The target is molybdenum cofactor guanylyltransferase from Gammaproteobacteria.

Target sequence: MRDDEVTAVILAGGEGRRMGGRDKGWEPVAGRPLIEHVLARLAPQVERIAINANRSLARYRTLGHPLVTDREAGYHGPLMGIWSALCAVETPWTLVVPCDSPVLPVDLVTRLYAHLGSRRIAVAHDGQRAHPVVALIDTSLRDDLADALQAGERKIDRWYARHPWCHVDFSDQPQAFTNLNSPGDRDDMERQWRSGGSF

Starting binder: SEIIAFLEAIKALLFEMAYAISQAMPAVHRRIRRVRRRHGGRDSEAELRRLRARLDRLERRRSDLFRRLDEIERMLDEERRRQ

The two are predicted to dock like this:
């Protein structure tokens, strides 16, 4: 029942996701493309999966999931991909996840939803920091995000703060949100969210 | 060039083969979800193991096709540099 009320969208459209001239999602990890590991973690939890991507579309199509391209070009950060996802999804809830987290919790959707209460956004927290691009979002927020983007908002935590939202604890799984990135990517994301204040 | 056209045709075939494998996977995932909802037992665990094994075989075949696509892309890049 709950797995048919949620659509998961893998955010694969961001800048700087390239490794050796290809999208990071296609780099092999243990003999399989990174994005296949993400799909393997999501498929048991949700009935519907889409991929937000702006390049290599023919290759992404081979995975057999609907593609969502960004609705507008030239944006930096995750909010455009998130908005494009919310506009394309028909289920009441949208789960967003990054394409570079191959070991996401197998209880991700269940735990996010269980701790949501009456709120409209639930964000994963690993006990040390929030992961703003691992979030369960009320799909009906698409119009509010459109307005925020048009008004110039680019900071994900500032947009979340406009709505009832919460962190959901995953400190029992501290490695679940590991990215296969450089240490600098982690530091940059943490610095960005500290400047926004709510993490 | 004739070589580029040939390599592009192989690439298209590999895309079609990978997509066909992907089309077989949703039914397996739906069955896994149904079995998991039925509070287990030995029969449920055995069925889950079989379904996961089938899914793993499909994923390995698709991953093999992705490796062959990587090879074709490298050959295309090399041929385009020659021309």
């Amino acid at each position: 029942m709950r797995d048919d009320e949620v659509t998961a969208v893998i955010l694969a459209g961001g800048e700087g996701r390239r490794m050796g001239g290809r999208d990071k999602g296609w780099e092999p990890v243990a003999g399989r493309p990174l994005i296949e590991h993400v799909l393997a973690r999501l498929a048991p939890q949700v009935e519907r999966i889409a991929i937000n991507a702006n390049r290599s579309l023919a290759r992404y199509r081979t995975l057999g999931h609907p593609l969502v391209t960004d609705r507008e070009a030239g944006y930096h950060g995750p909010l455009m991909g998130i908005w494009s996802a919310l506009c394309a999804v028909e289920t009441p809830w949208t789960l967003v996840v990054p394409c570079d987290s191959p070991v996401l919790p197998v209880d991700l959707v269940t735990r996010l939803y269980a701790h949501l209460g009456s709120r409209r956004i639930a964000v994963a927290h690993d006990g040390q920091r929030a992961h703003p691009v691992v979030a369960l979002i009320d799909t009906s927020l698409r119009d509010d995000l459109a307005d925020a983007l048009q008004a110039g908002e680019r900071k994900i935590d500032r947009w979340y703060a406009r709505h009832p939202w919460c962190h959901v604890d995953f400190s029992d799984q501290p490695q679940a949100f590991t990215n296969l990135n450089s240490p600098g990517d982690r530091d940059d994301m943490e610095r960005q969210w500290r400047s926004g204040g709510s993490f | 060039s004739e070589i580029i056209a040939f390599l592009e045709a192989i690439k298209a075939l590999l895309f079609e083969m990978a997509y066909a494998i992907s089309q077989a996977m949703p039914a397996v995932h739906r069955r896994i979800r149904r079995v998991r909802r039925r509070h287990g037992g030995r029969d449920s665990e055995a069925e889950l193991r079989r379904l996961r094994a089938r899914l793993d075989r499909l994923e390995r075949r698709r991953s093999d096709l992705f490796r062959r696509l990587d090879e074709i892309e490298r050959m295309l890049d090399e041929e385009r540099r020659r021309q």

Every structure and effect reported here rests on computational prediction, not measurement.

## Mutant 1

With A18L, S22N and E59D, predicted affinity is far lower than for the starting template. In the template, binder Ala18 rests against target Thr62, Ser22 hydrogen-bonds to that residue's backbone, and Glu59 pairs with target Arg32. The mutant has no reliable placement, so crowding near Thr62 is only a possible cause.

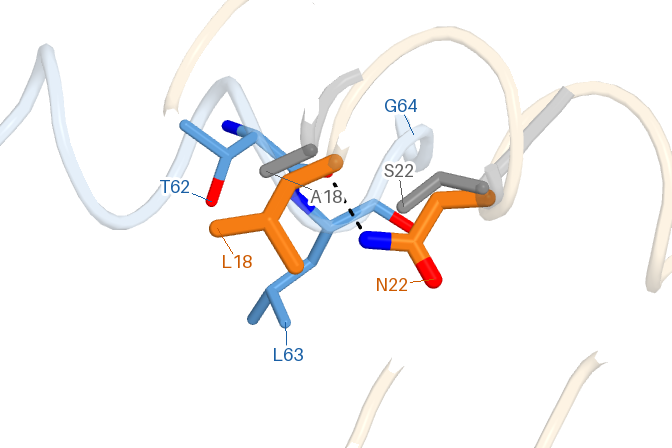
S22N and A18L near target Thr62, Leu63 and Gly64, with old side chains gray, new ones orange and target residues blue. Dashes in these pictures mark polar contacts in a single prediction; the discussion ignores those that don't recur across predictions.

## Mutant 2

F15D, H29W and R33Y are strongly disfavored by the calculation, which yields no dependable complex. Binder Phe15 normally covers target Ala58, Arg59 and Thr62, and His29 meets target Ala43. Binder Arg33 pairs with target Asp3 and hydrogen-bonds to the Ala43 and Val46 backbones, a network tyrosine is unlikely to reproduce.

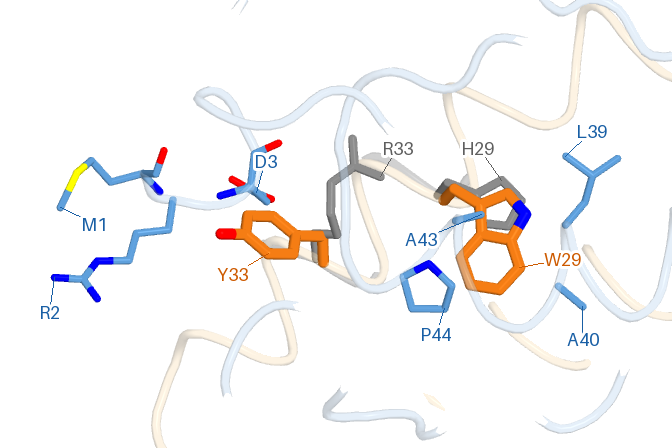
R33Y and H29W overlaid on the template pose, near target Asp3, Ala43 and Pro44.

## Mutant 3

The R62P, F66L mutant is predicted to bind far worse, and its position is uncertain. Proline removes binder Arg62's salt bridge to target Glu36 and probably distorts the second helix. Leucine replaces a ring that lies against target Trp26, Pro33, Glu36 and Leu63.

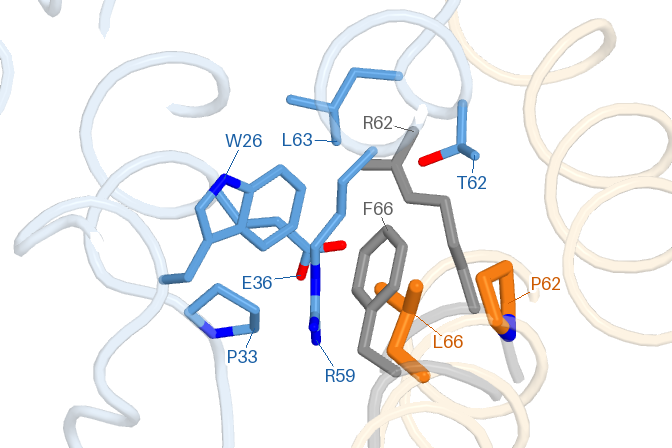
F66L and R62P overlaid on the template pose, near target Trp26, Pro33, Glu36 and Leu63.

## Mutant 4

R30K and R62K give much lower predicted affinity, with no trustworthy docking despite keeping both charges. Binder Arg30 only grazes target Glu47, whereas Arg62 pairs with target Glu36. That pairing may need arginine's broad guanidinium group, though the mutations are not tested separately.

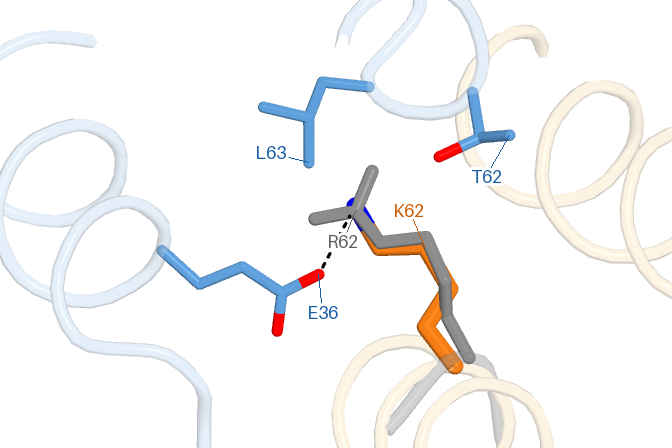
R62K beside target Glu36, Thr62 and Leu63.

## Mutant 5

The calculation strongly disfavors F15L with S63T. Binder Leu15 still meets target Ala58 and Thr62 but loses Arg59. Binder Thr63 keeps serine's hydrogen bond to target Glu36 and adds contact with Arg32. Farther off, binder Arg33 loses its bond to the target Val46 backbone, suggesting a shift of the first helix.

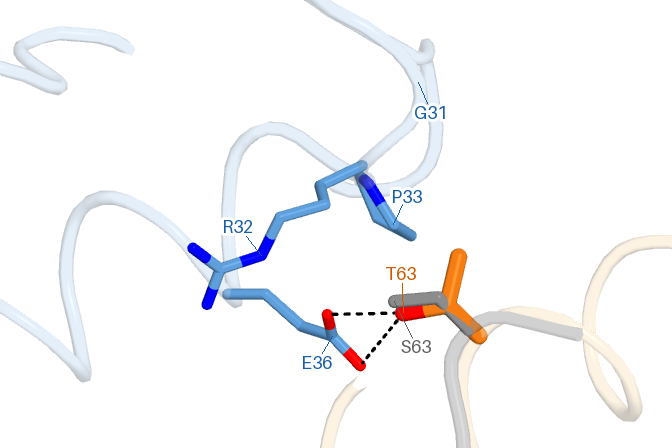
S63T beside target Gly31, Arg32, Pro33 and Glu36.

## Mutant 6

Combining F15L with D56A makes predicted affinity far lower. Here binder Leu15 retains phenylalanine's partners, but Ala56 gives up a salt bridge to target Arg32. Binder Arg33 also leaves target Pro44, and binder Phe66 loses a backbone hydrogen bond with target Arg59. The cost may be spread across these losses.

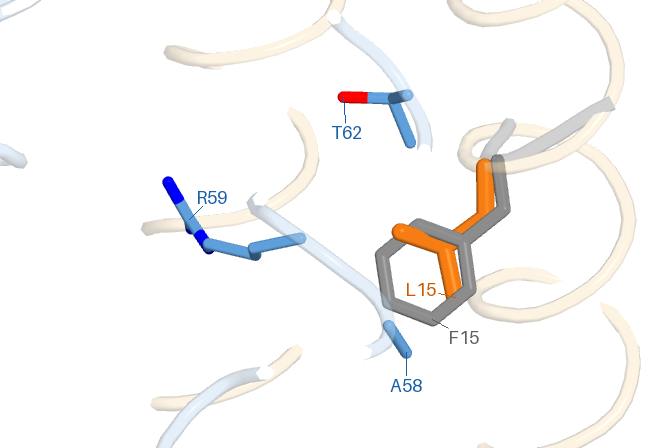
F15L beside target Ala58, Arg59 and Thr62.

## Mutant 7

A binder carrying F15D, S22T and F66L is predicted to bind much worse and cannot be placed reliably. It loses the rings that cover target Thr62 and Trp26, which may leave too little packing. Threonine also adds a branch where binder Ser22 approaches the target backbone.

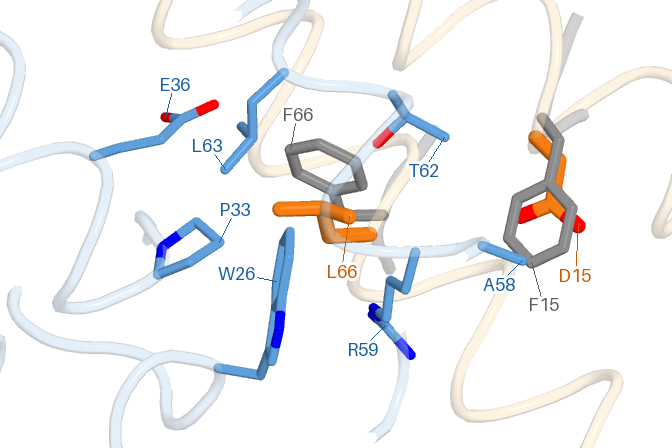
F66L and F15D overlaid on the template pose, near target Trp26, Pro33, Arg59 and Thr62.

## Mutant 8

For Y19T with R30K, predicted affinity is much lower. Binder Tyr19 lies across target Thr62 and Gly64, while threonine only brushes Thr62. Binder position 30 loses just a marginal contact with target Glu47, so the missing ring is the likelier cause.

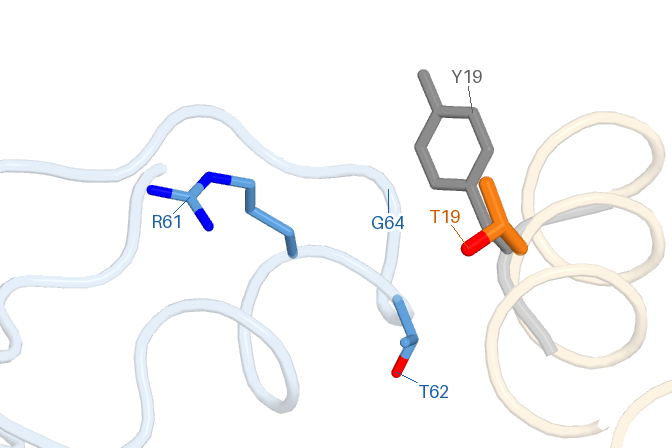
Y19T beside target Arg61, Thr62 and Gly64.

## Mutant 9

S22D and R62L are heavily disfavored by the calculation, leaving the binding mode unresolved. Charged aspartate cannot donate a hydrogen bond as binder Ser22 presumably does to the target Thr62 backbone. Leucine cannot replace binder Arg62's salt bridge to target Glu36. Either loss could matter.

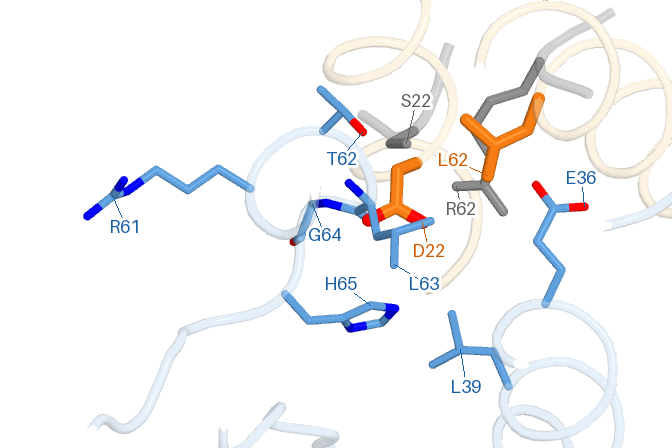
S22D and R62L overlaid on the template pose, near target Glu36, Thr62 and Leu63.

## Mutant 10

With R36V and F66D, predicted affinity is higher, and this mutant becomes the template. Binder Arg36 only skims target Pro44, and valine makes no lasting contact. Binder Asp66 keeps target Pro33 but trades the ring's other packing for a salt bridge to target Arg59, at the price of sitting near the negative Glu36.

Binder Arg30 and Arg33 gain salt bridges to target Glu47, while binder Ser22 and Ser63 lose their hydrogen bonds. The new charge pairs may outweigh the losses, but neither mutation can be credited alone.

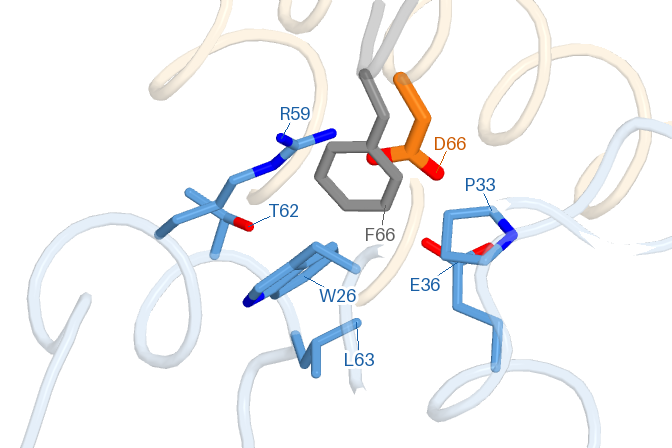
F66D among target Trp26, Pro33, Glu36 and Arg59.

## Mutant 11

The D66L, R74E mutant is predicted to bind far worse than the new template. Binder Leu66 touches target Trp26 but loses Pro33 and the bonds to Arg59, and binder Arg62 loses contacts too. Binder position 74 has no stable partner before or after. Leucine seems to offer neither aspartate's charge pairing nor a ring's coverage.

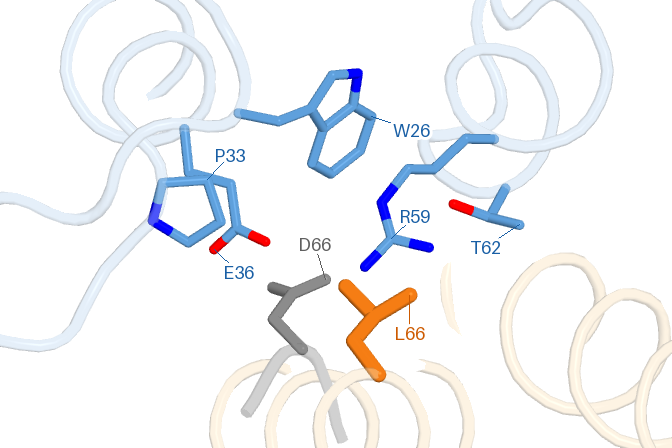
D66L among target Trp26, Pro33, Glu36 and Arg59.

## Mutant 12

R30Y, R33N and L69Q make predicted affinity much lower, and no credible complex emerges. They remove the binder's salt bridges to target Glu47 and Arg33's bridge to target Asp3, and put a polar group where binder Leu69 leans on target Arg59. Asparagine is probably too short to keep arginine's backbone bonds.

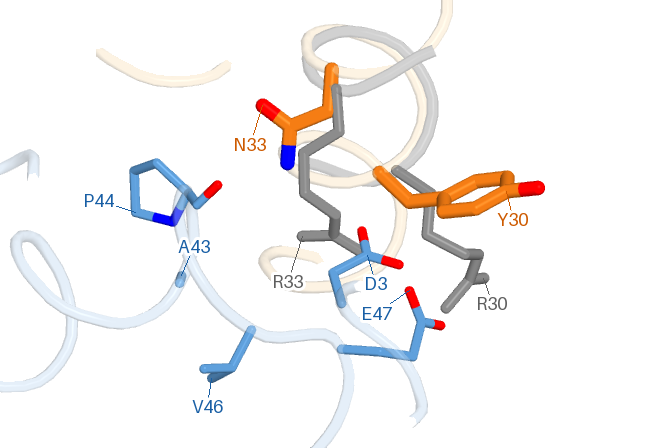
R33N and R30Y overlaid on the template pose, near target Asp3, Ala43, Val46 and Glu47.

## Mutant 13

F15R, S63T and D66Y are favored by the calculation, and all three pass into the template. Binder Tyr66 gives up the bonds to target Arg59, but restores ring contact with target Trp26, Glu36 and Leu63 and hydrogen-bonds to Thr62. A ring with a polar tip plausibly suits this mixed surface.

Binder Thr63 meets target Arg32 and bonds to Glu36, while binder Arg15 retains target Ala58 and Thr62. Binder Ser22 regains its backbone bond. The individual contributions remain unknown.

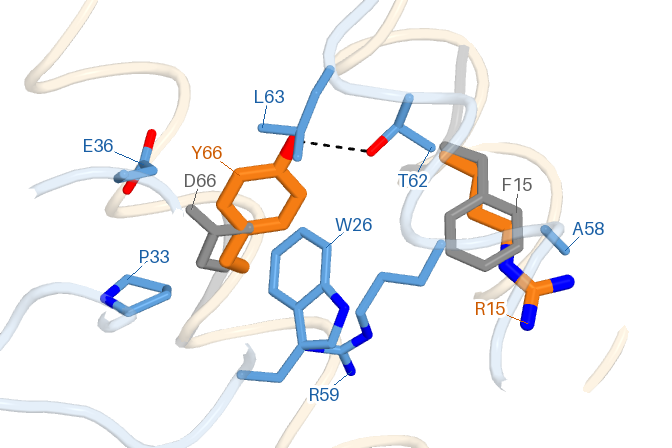
D66Y and F15R near target Trp26, Pro33, Glu36, Ala58, Thr62 and Leu63.

## Mutant 14

Q23K and E73D leave predicted affinity about the same, so the template stays. Binder position 23 loses only a glancing contact with target Gly64. The shorter Asp73 on the binder still forms a salt bridge with target Arg59, which may explain the tolerance.

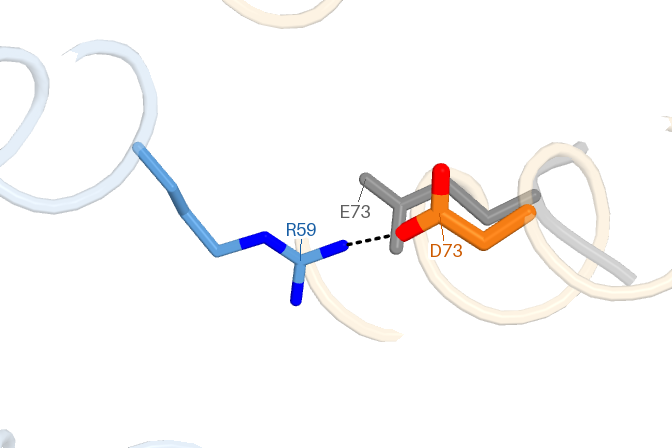
E73D beside target Arg59.

## Mutant 15

With R15K, M17E and T63S, the binder is predicted to bind worse. Its Lys15 keeps target Thr62 but loses Ala58, and its Ser63 keeps the bond to target Glu36 but loses Arg32. Binder position 17 has no persistent contact either way. Thinner packing is a plausible cause.

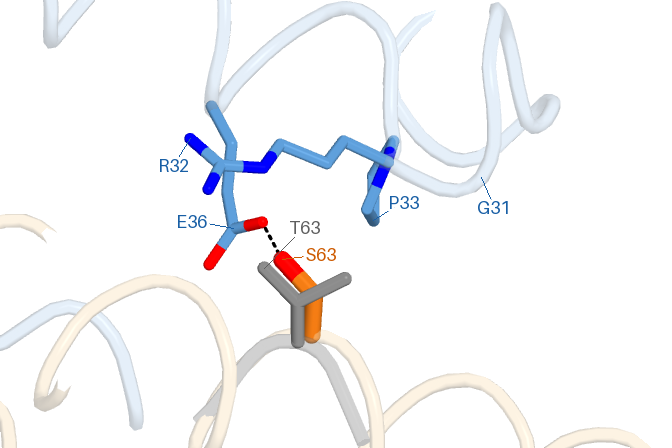
T63S beside target Gly31, Arg32, Pro33 and Glu36.

## Mutant 16

The calculation disfavors E16A with H29N. Binder position 16 remains without a regular partner, Asn29 meets target Ala43 as histidine does, and binder Ala18 gains contact with target Thr62. These contacts do not explain the decline.

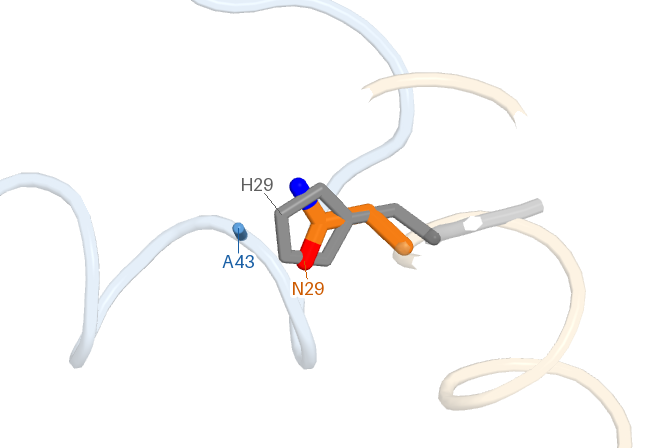
H29N beside target Ala43.

## Mutant 17

R33Y, R62M and Y66S give far lower predicted affinity and no well-defined complex. The binder loses the arginines at 33 and 62 that pair with target Asp3 and Glu36, along with the ring against target Trp26. Any of these could be responsible.

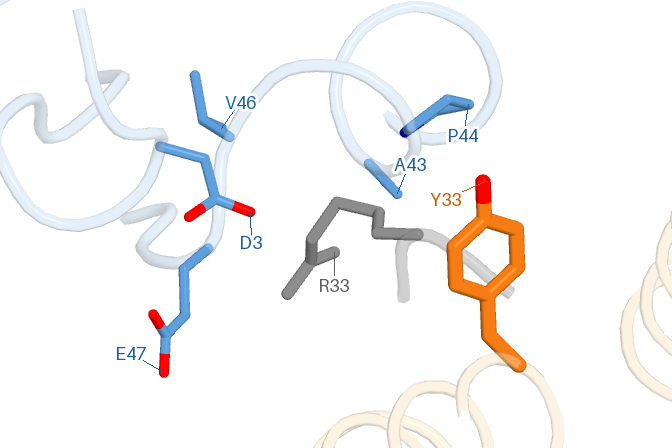
R33Y overlaid on the template pose, near target Asp3, Ala43, Pro44, Val46 and Glu47.

## What the target wants

The best design is mutant 13, which carries F15R, R36V, S63T and F66Y relative to the start and is predicted to bind far better.

Final binder: SEIIAFLEAIKALLREMAYAISQAMPAVHRRIRRVVRRHGGRDSEAELRRLRARLDRLERRRTDLYRRLDEIERMLDEERRRQ

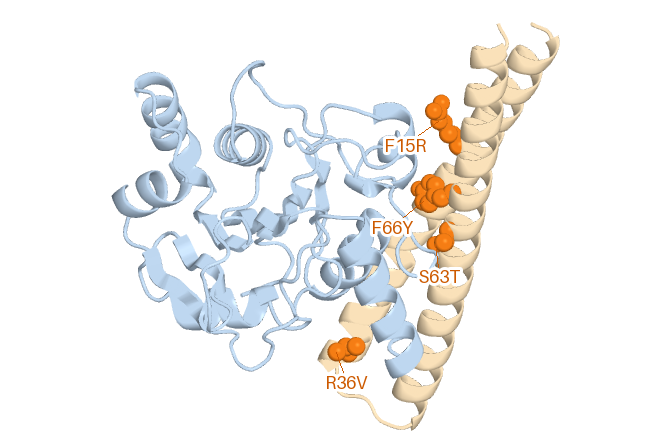
The final complex, with the target pale blue, the binder pale orange and side chains that differ from the start as orange spheres.

On the binder's first helix, the predictions favor Arg33 reaching target Asp3 and the Ala43 and Val46 backbones, with binder Arg37 also pairing with Asp3. Around target Thr62, they favor a ring at binder position 19, a small hydrogen-bond donor at 22, and arginine or phenylalanine at 15.

On the second helix, they favor Tyr66 against target Trp26, Pro33 and Leu63, although aspartate there also appears in an improved mutant. Complementary polar groups surround it: binder Glu59 for target Arg32, binder Arg62 and Thr63 for target Glu36, and acids at binder positions 70 and 73 for target Arg59. Either acid serves at 73.

The predictions argue against replacing binder Tyr19, Ser22, His29, Arg33 or Arg62, against leucine or aspartate at 15, and against leucine at 66. Every mutant combines mutations, so these single-position preferences are inferences.